User: My target is a bacterial monooxygenase: MSKQILQVNFKMKITGAQYKQTYEPVAGVLAAVPGLVWKVWIVNDQEHEAGGIYLFDSEASMKAFMGGEIVASVMANSDLSDFSVKTFGIIEDLSAVTRGPVKSALNIAV

The starting design is a 78-residue minibinder: SNKRPVSEEEIDEVLEELFEEFKEEIRELGIDAKEAERRYRRLLRRYRRKGASKKQAHRAIKFFIMFDLEEARQRANQ

Predicted starting complex, target first:
């Protein structure tokens, strides 16, 4: 099973601060998603744009997340629009040279 | 919002609309349209059971279809 990067971007009617406030309670729920290694929350206030870059440990875990209730809840929020989605495999040896955090953090952090 | 859950008739409408929207990509990527429709209908019924309105269900399944098509494009280019 190969690790996957998921990138989701969207426009929003609200500010980045309001977006953060709305989704702050969800961060803990996301931390428990099976196979999610990490997420970087991204924002550009000038463009009224936000999103996430996610590392999943497999294609299967990424697909389960995409079909799950967290994503469905985000889609239900009418403050968000113009969603885009891209998926990427990882060039692992090159990522290692630049210290990309594409390994499981468990063995590194402990 | 306290909108009523999407009905079975509305699920049919959403699927008809989205299959028309994405029909060329589905055909070109060799996706089995009948099998895909069954998968998306199951997801839509799950969204209904969670209380999604027609609009919410439409947005959620459209995003999932976009992801499904992105995965298929990745396989076609390998």
């Amino acid at each position: 099973m190969s690790k996957q990067i998921l990138q989701v971007n969207f426009k929003m009617k609200i500010t980045g601060a309001q977006y953060k406030q709305t989704y702050e309670p969800v961060a803990g729920v996301l931390a428990a998603v099976p196979g999610l290694v990490w997420k970087v929350w991204i924002v550009n206030d000038q463009e009224h744009e936000a999103g996430g870059i996610y590392l999943f440990d497999s294609e299967a875990s990424m697909k389960a997340f995409m079909g799950g209730e967290i994503v469905a809840s985000v889609m239900a929020n009418s403050d968000l629009s113009d969603f885009s989605v891209k998926t990427f495999g990882i060039i692992e040896d090159l990522s290692a040279v630049t210290r990309g955090p594409v390994k499981s953090a468990l063995n590194i952090a402990v | 919002s306290n909108k009523r859950p999407v009905s079975e008739e509305e699920i049919d409408e959403v699927l008809e609309e989205l299959f028309e929207e994405f029909k060329e990509e589905i055909r070109e990527l060799g996706i089995d349209a009948k099998e895909a429709e069954r998968r998306y209908r199951r997801l839509l019924r799950r969204y209904r059971r969670k209380g999604a309105s027609k609009k919410q269900a439409h947005r959620a399944i459209k995003f999932f279809i976009m992801f499904d098509l992105e995965e298929a494009r990745q396989r076609a280019n390998q």

How does it sit on the target?

Advisor: Every structure and change in binding described here is computed, not measured. The binder lays its third helix across target helices and strands. Binder F63, F64 and F67 cover a hydrophobic patch around target M66 and V85, while binder R59 hydrogen-bonds to the target backbone. Binder D68 and E71 pair with target K63, and K50, on binder helix 2, pairs with target E69. Each step is compared with the template, the best design so far.

User: Binder M66, in helix 3, rests against target V85. What does M66R do?

Advisor: It is expected to reduce affinity sharply. No reliable bound structure emerges, but a charged group is plausibly a poor neighbour for the nonpolar valine.

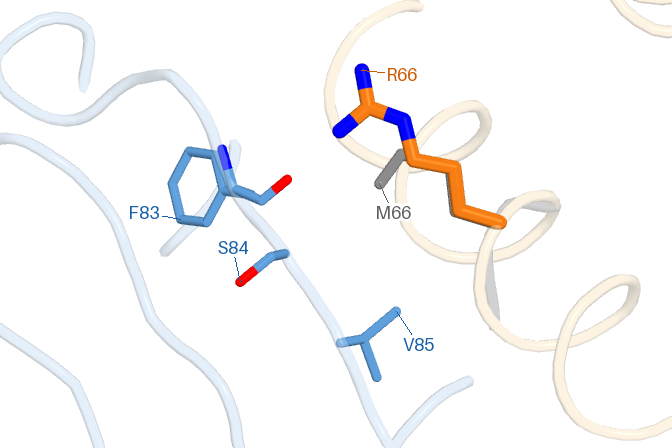
M66R laid onto the earlier design's pose, with the old side chain gray, the new one orange and target F83, S84 and V85 blue. Each close-up shows one of several predicted models, with close polar atoms joined by dashes; the text counts only contacts that most of the models share.

User: What about K50Y, R59T, F63K and E71Q together?

Advisor: Binder K50 and E71 form salt bridges, R59 bonds to the backbone of target M75, N77 and L80, and binder F63 sits among target V8, M66, V71, M75, F83 and V85. The variant scores far below the template and cannot be placed with confidence. Burying lysine in a hydrophobic pocket is a likely cost, though no substitution is isolated.

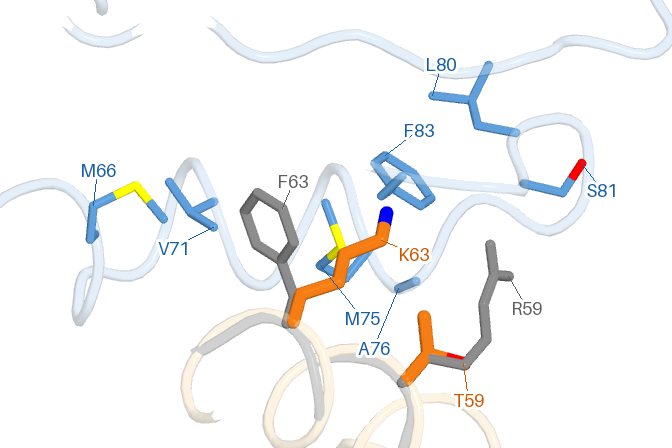
F63K and R59T laid onto the earlier pose, near target M66, V71, M75, L80 and F83.

User: Binder F67, in helix 3, touches target L6, M62, K63, M66, V85 and T87. How does F67L fare?

Advisor: It underperforms badly in silico, and its binding mode is uncertain. In this template, the smaller leucine may leave too much of that broad patch uncovered.

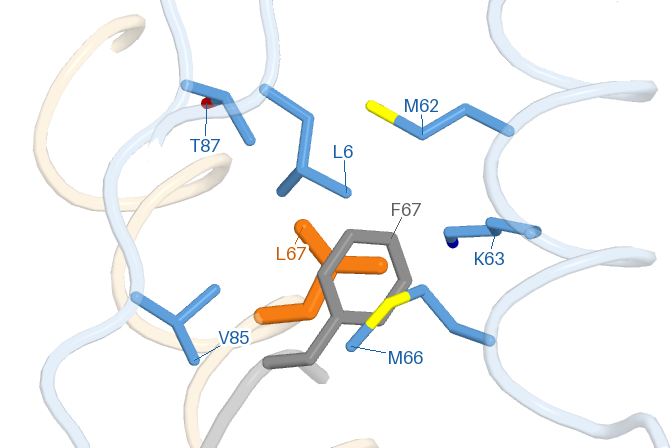
F67L with target L6, M62, K63, M66, V85 and T87.

User: And F63A, where the binder's ring occupies the pocket around target V8, M75 and F83?

Advisor: This is expected to be a much weaker binder. There is no dependable model of its contacts, but alanine's methyl group would presumably leave the pocket mostly empty.

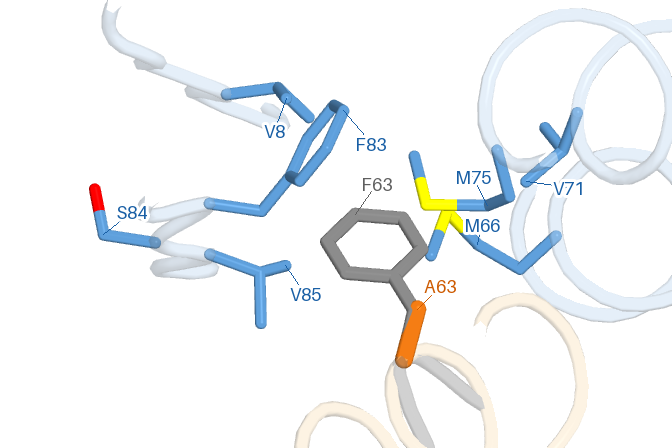
F63A laid onto the earlier pose, among target V8, M66, V71, M75, F83 and V85.

User: Further along helix 3, binder E70 lies against target K86 and T87. What happens with E70D?

Advisor: It is far inferior by the score, with no trustworthy placement. Aspartate keeps the charge but is one methylene shorter, so it may not reach the target strand. It also tends to favor helices less.

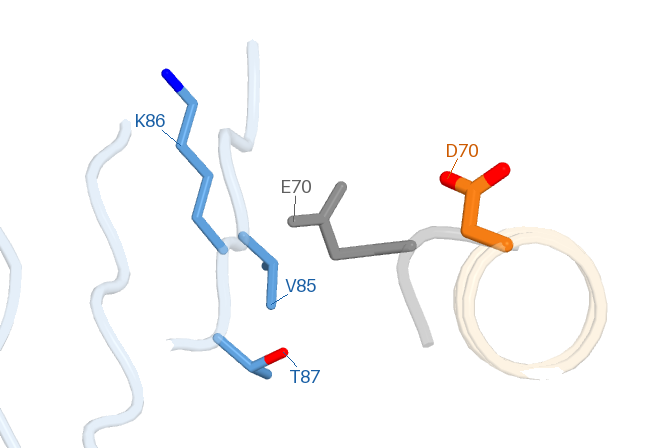
E70D beside target V85, K86 and T87.

User: Binder D68, on the same helix, forms a salt bridge with target K63. What does D68E do?

Advisor: It is expected to enhance affinity greatly, and this variant becomes the template. The same salt bridge remains, so the contacts alone don't explain the gain. Glutamate's reach or helix preference may help in this setting.

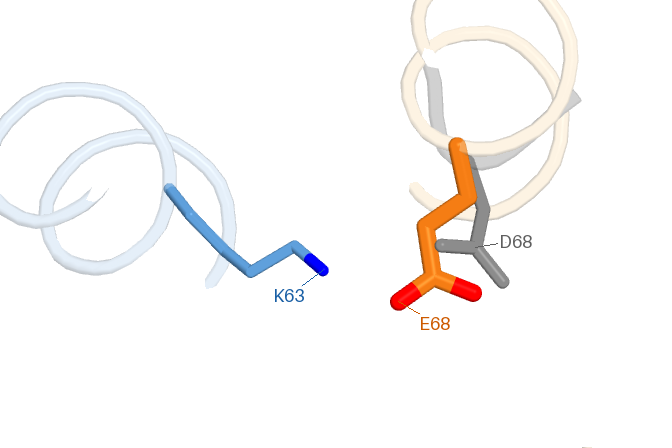
D68E with target K63.

User: Binder Q56, early in helix 3, touches target A76. How about Q56Y?

Advisor: That scores far below the template. Tyrosine contacts target A72, S73 and A76, but binder L43 loses target G67 and binder A60 loses target M75. The bulky ring may lever neighbouring parts of the interface apart.

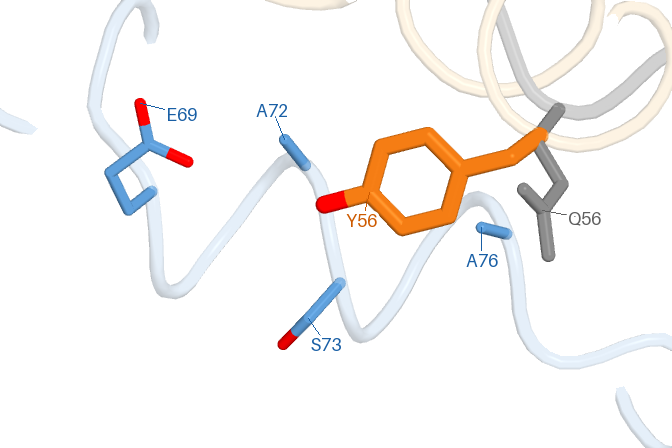
Q56Y with target E69, A72, S73 and A76.

User: What if binder F63, in its pocket between the target's helix and strands, takes the substitution F63Y?

Advisor: A large reduction in affinity is expected, and the bound arrangement is unresolved. Tyrosine adds only a hydroxyl, which probably lacks room or a hydrogen-bond partner among these nonpolar side chains.

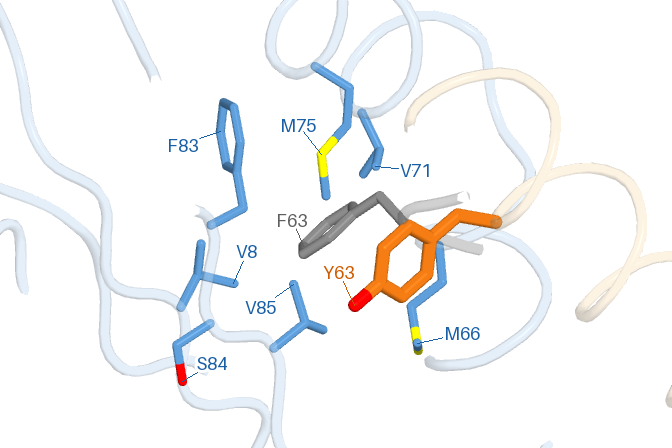
F63Y among target V8, M66, V71, M75, F83 and V85.

User: How do R46K, R59V, F63Y and F67W fare together?

Advisor: Binder R46, in helix 2, only grazes target G67, while binder R59 holds the target backbone and both phenylalanines cover the hydrophobic patch. The combination heavily underperforms in silico and has no reliable pose. F63Y could account for that alone, so the other substitutions can't be judged.

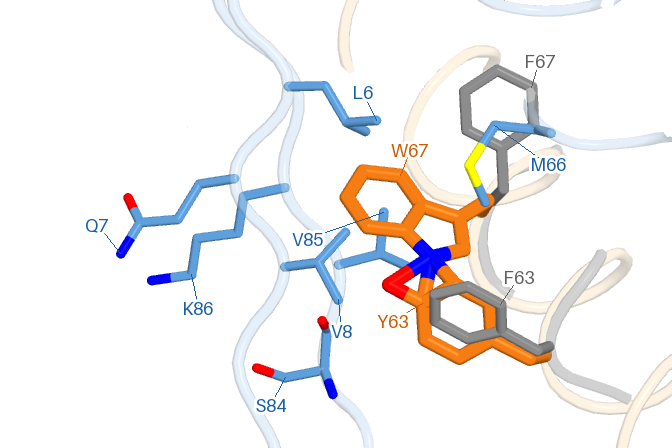
F67W and F63Y laid onto the earlier pose, near target L6, V8, M66 and V85.

User: What does Q56T do, at the binder's contact with target A76?

Advisor: It scores above the template and is carried forward alongside E68. Threonine still touches target A76, with no new partner to explain the gain. A compact side chain may simply fit this close approach better.

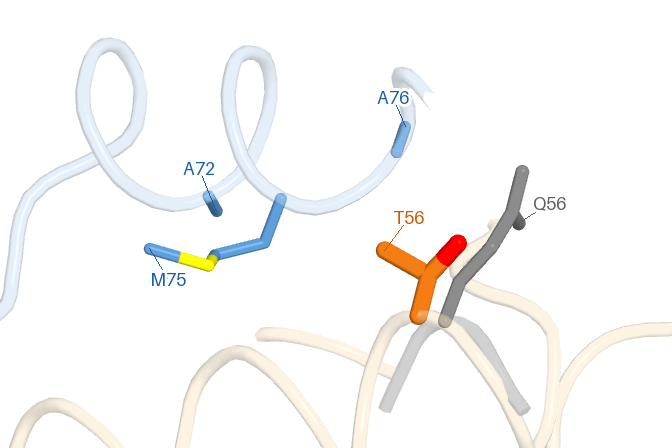
Q56T with target A72, M75 and A76.

User: Binder R59 lies on target M75 and bonds to its backbone, as well as that of target N77 and L80. What about R59V alone?

Advisor: The result is expected to be a far weaker binder. Its contacts can't be assigned, but valine's side chain cannot donate hydrogen bonds, so it probably forfeits the hold on the end of the target helix.

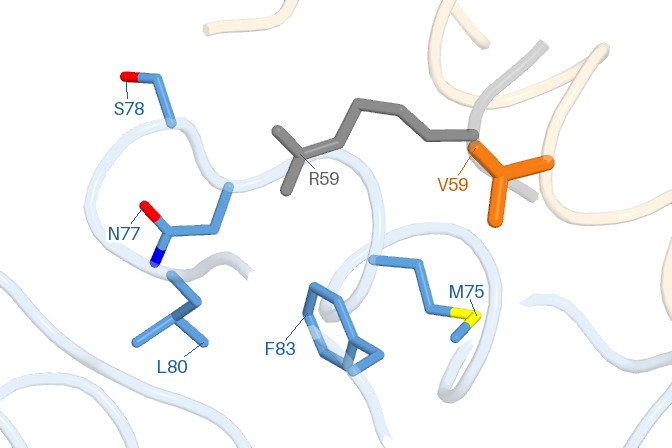
R59V with target M75, N77, S78, L80 and F83.

User: The next step combines R39E, A52F, I61L and E68D. What happens?

Advisor: Binder R39 in helix 2, A52 in the loop and I61 in helix 3 have no steady target contact, while E68 pairs with target K63. The variant is superior by the score and becomes the template, with all four substitutions.

Binder E39 and D68 now both pair with target K63, and binder F52 lies on target A72 and S73. Binder L61 still has no steady contact. Binder E71 gives up its salt bridge, and both it and Q74 gain hydrogen bonds to target T87. The added packing and charge pairing may outweigh the return to aspartate, but no single substitution can be credited.

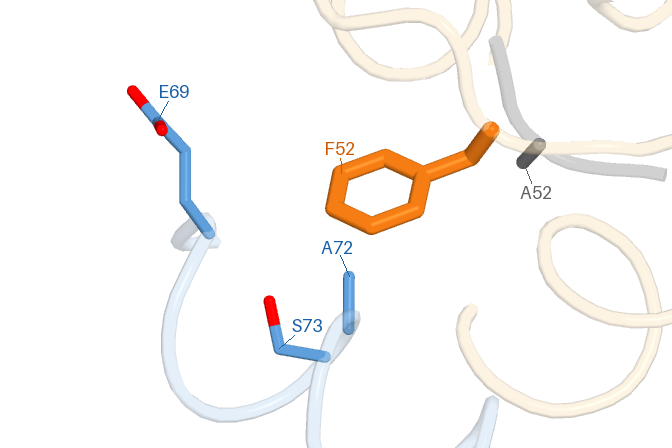
A52F with target E69, A72 and S73.

User: What about F52Y, F63M, F64Y and F67L together?

Advisor: Binder F52 touches target A72 and S73, and the other three rings surround target M66. The variant scores about level with the template, which is retained. Binder Y52, M63 and L67 lose target S73, V71 and L6 respectively, while binder Y64 keeps its predecessor's contacts.

Binder T56, M66 and E71 gain packing against target M75, S84 and M62 respectively, though E71 loses its hydrogen bond. Since F67L alone is costly in the starting design, its effect seems to depend on the surrounding residues.

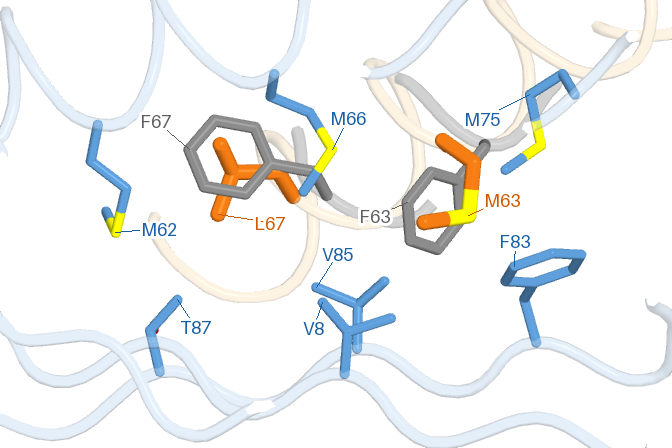
F63M and F67L with target V8, M62, M66, M75, F83, V85 and T87.

User: And K50M, R59V, F63L and E71R?

Advisor: Binder K50 pairs with target E69, binder R59 and F63 hold the backbone and pocket, and binder E71 bonds to target T87 near the like-charged target E59. This set is markedly inferior by the score.

Binder M50 touches target E69 and A72 without a salt bridge. Binder R71 pairs with target E59 and bonds to target Q4 and T87. However, binder V59 hardly reaches target M75, and binder L63 misses target V8, V71 and F83. Those losses probably outweigh the gains, consistent with R59V alone.

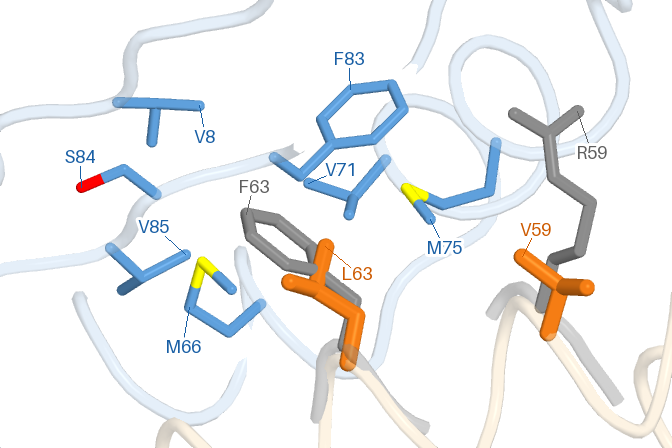
F63L and R59V with target V8, M66, V71, M75, F83 and V85.

User: Binder F64 rests on target K63, M66 and G67. What does F64Y do by itself?

Advisor: Predicted affinity is essentially unchanged, so the template stays. Tyrosine keeps that packing and adds a hydrogen bond to target K63, while binder E71 and Q74 each lose one to target T87. These changes may cancel.

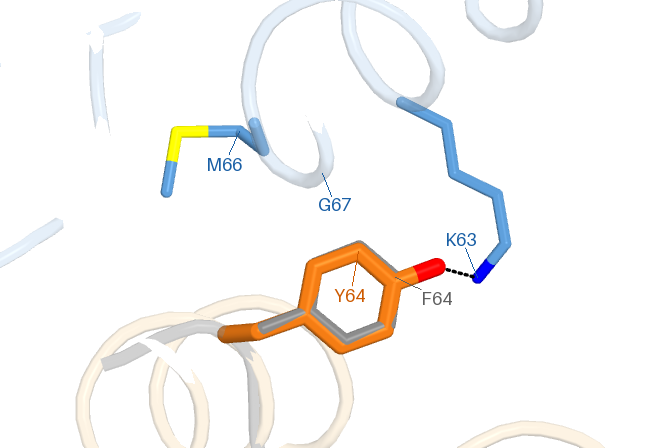
F64Y with target K63, M66 and G67.

User: Binder R75, late in helix 3, has no steady target partner. How does R75E fare?

Advisor: It performs much like the template in silico and is not kept. The glutamate sits near the like charge of target E59, and binder Q74 loses a hydrogen bond to target T87. Solvent may soften the repulsion at this edge.

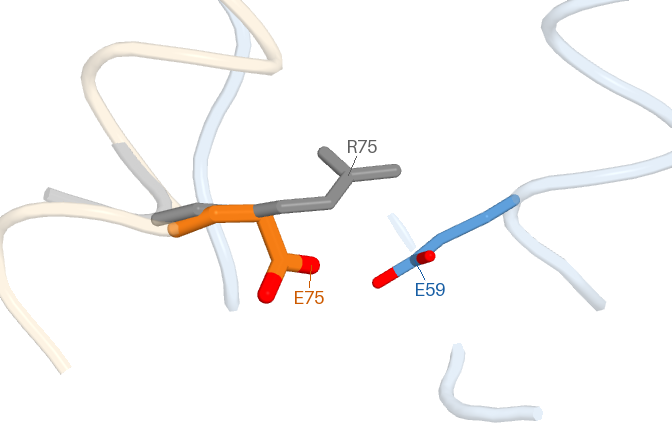
R75E with target E59.

User: In helix 2, binder L43 leans on target G67. What about L43V?

Advisor: The two are comparable by the score, and leucine stays. The shorter valine only brushes target G67, suggesting that this contact contributes little by itself.

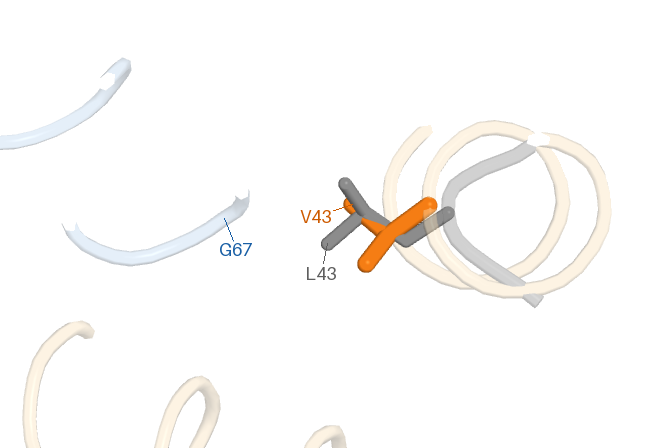
L43V with target G67.

User: What does F63M do alone, where the binder's ring meets target V71 and the rest of the pocket?

Advisor: It is expected to bind about as strongly, leaving the template unchanged. Methionine keeps every pocket contact except target V71, while binder D68 loses its salt bridge to target K63. Being long, flexible and nonpolar, methionine probably fills much of the ring's space.

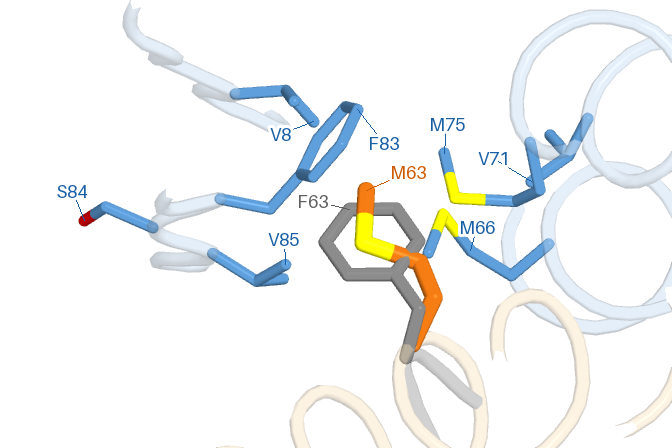
F63M among target V8, M66, V71, M75, F83 and V85.

User: Binder Q74, in helix 3, hydrogen-bonds to the backbone and side chain of target T87. What happens with Q74R?

Advisor: It scores about the same and is not adopted. Arginine bonds to target Q4 and T87 and lies against target T87 and F88, perhaps just compensating for the lost backbone bond.

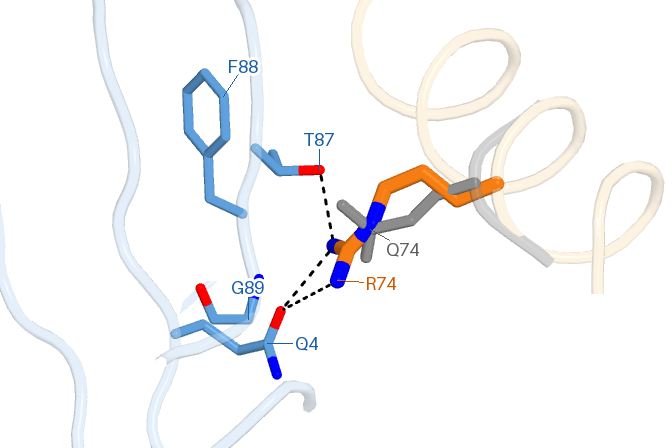
Q74R with target Q4, T87, F88 and G89.

User: Which design is best overall?

Advisor: The current template, which carries R39E, A52F, Q56T and I61L, with position 68 back at aspartate. It is expected to be a much stronger binder than the start.

Its sequence is: SNKRPVSEEEIDEVLEELFEEFKEEIRELGIDAKEAEREYRRLLRRYRRKGFSKKTAHRALKFFIMFDLEEARQRANQ

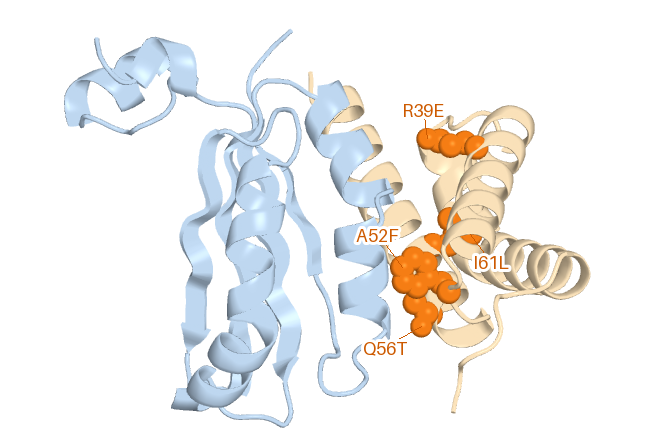
The final complex, with the target pale blue, the binder pale orange and side chains that differ from the start as orange spheres.

User: What does this target want from a binder?

Advisor: The predictions favor a helix with a hydrophobic centre and polar anchors on either side. On the binder, that means phenylalanine or methionine at 63, phenylalanine or tyrosine at 64, and methionine over arginine at 66. Phenylalanine is the safest choice at 67, where leucine is tolerated only in one combination.

Around that centre, they favor arginine at 59 for backbone hydrogen bonds, glutamate at 70 and compact threonine at 56. Target K63 suits acidic partners, either binder E68 or binder E39 with D68. That pair and the loop's F52 have support only as part of a group of substitutions. Binder positions 43, 74 and 75 accept the changes tried.

The predictions argue against a tiny or polar side chain at binder position 63, valine at 59, aspartate at 70 and a bulky ring at 56.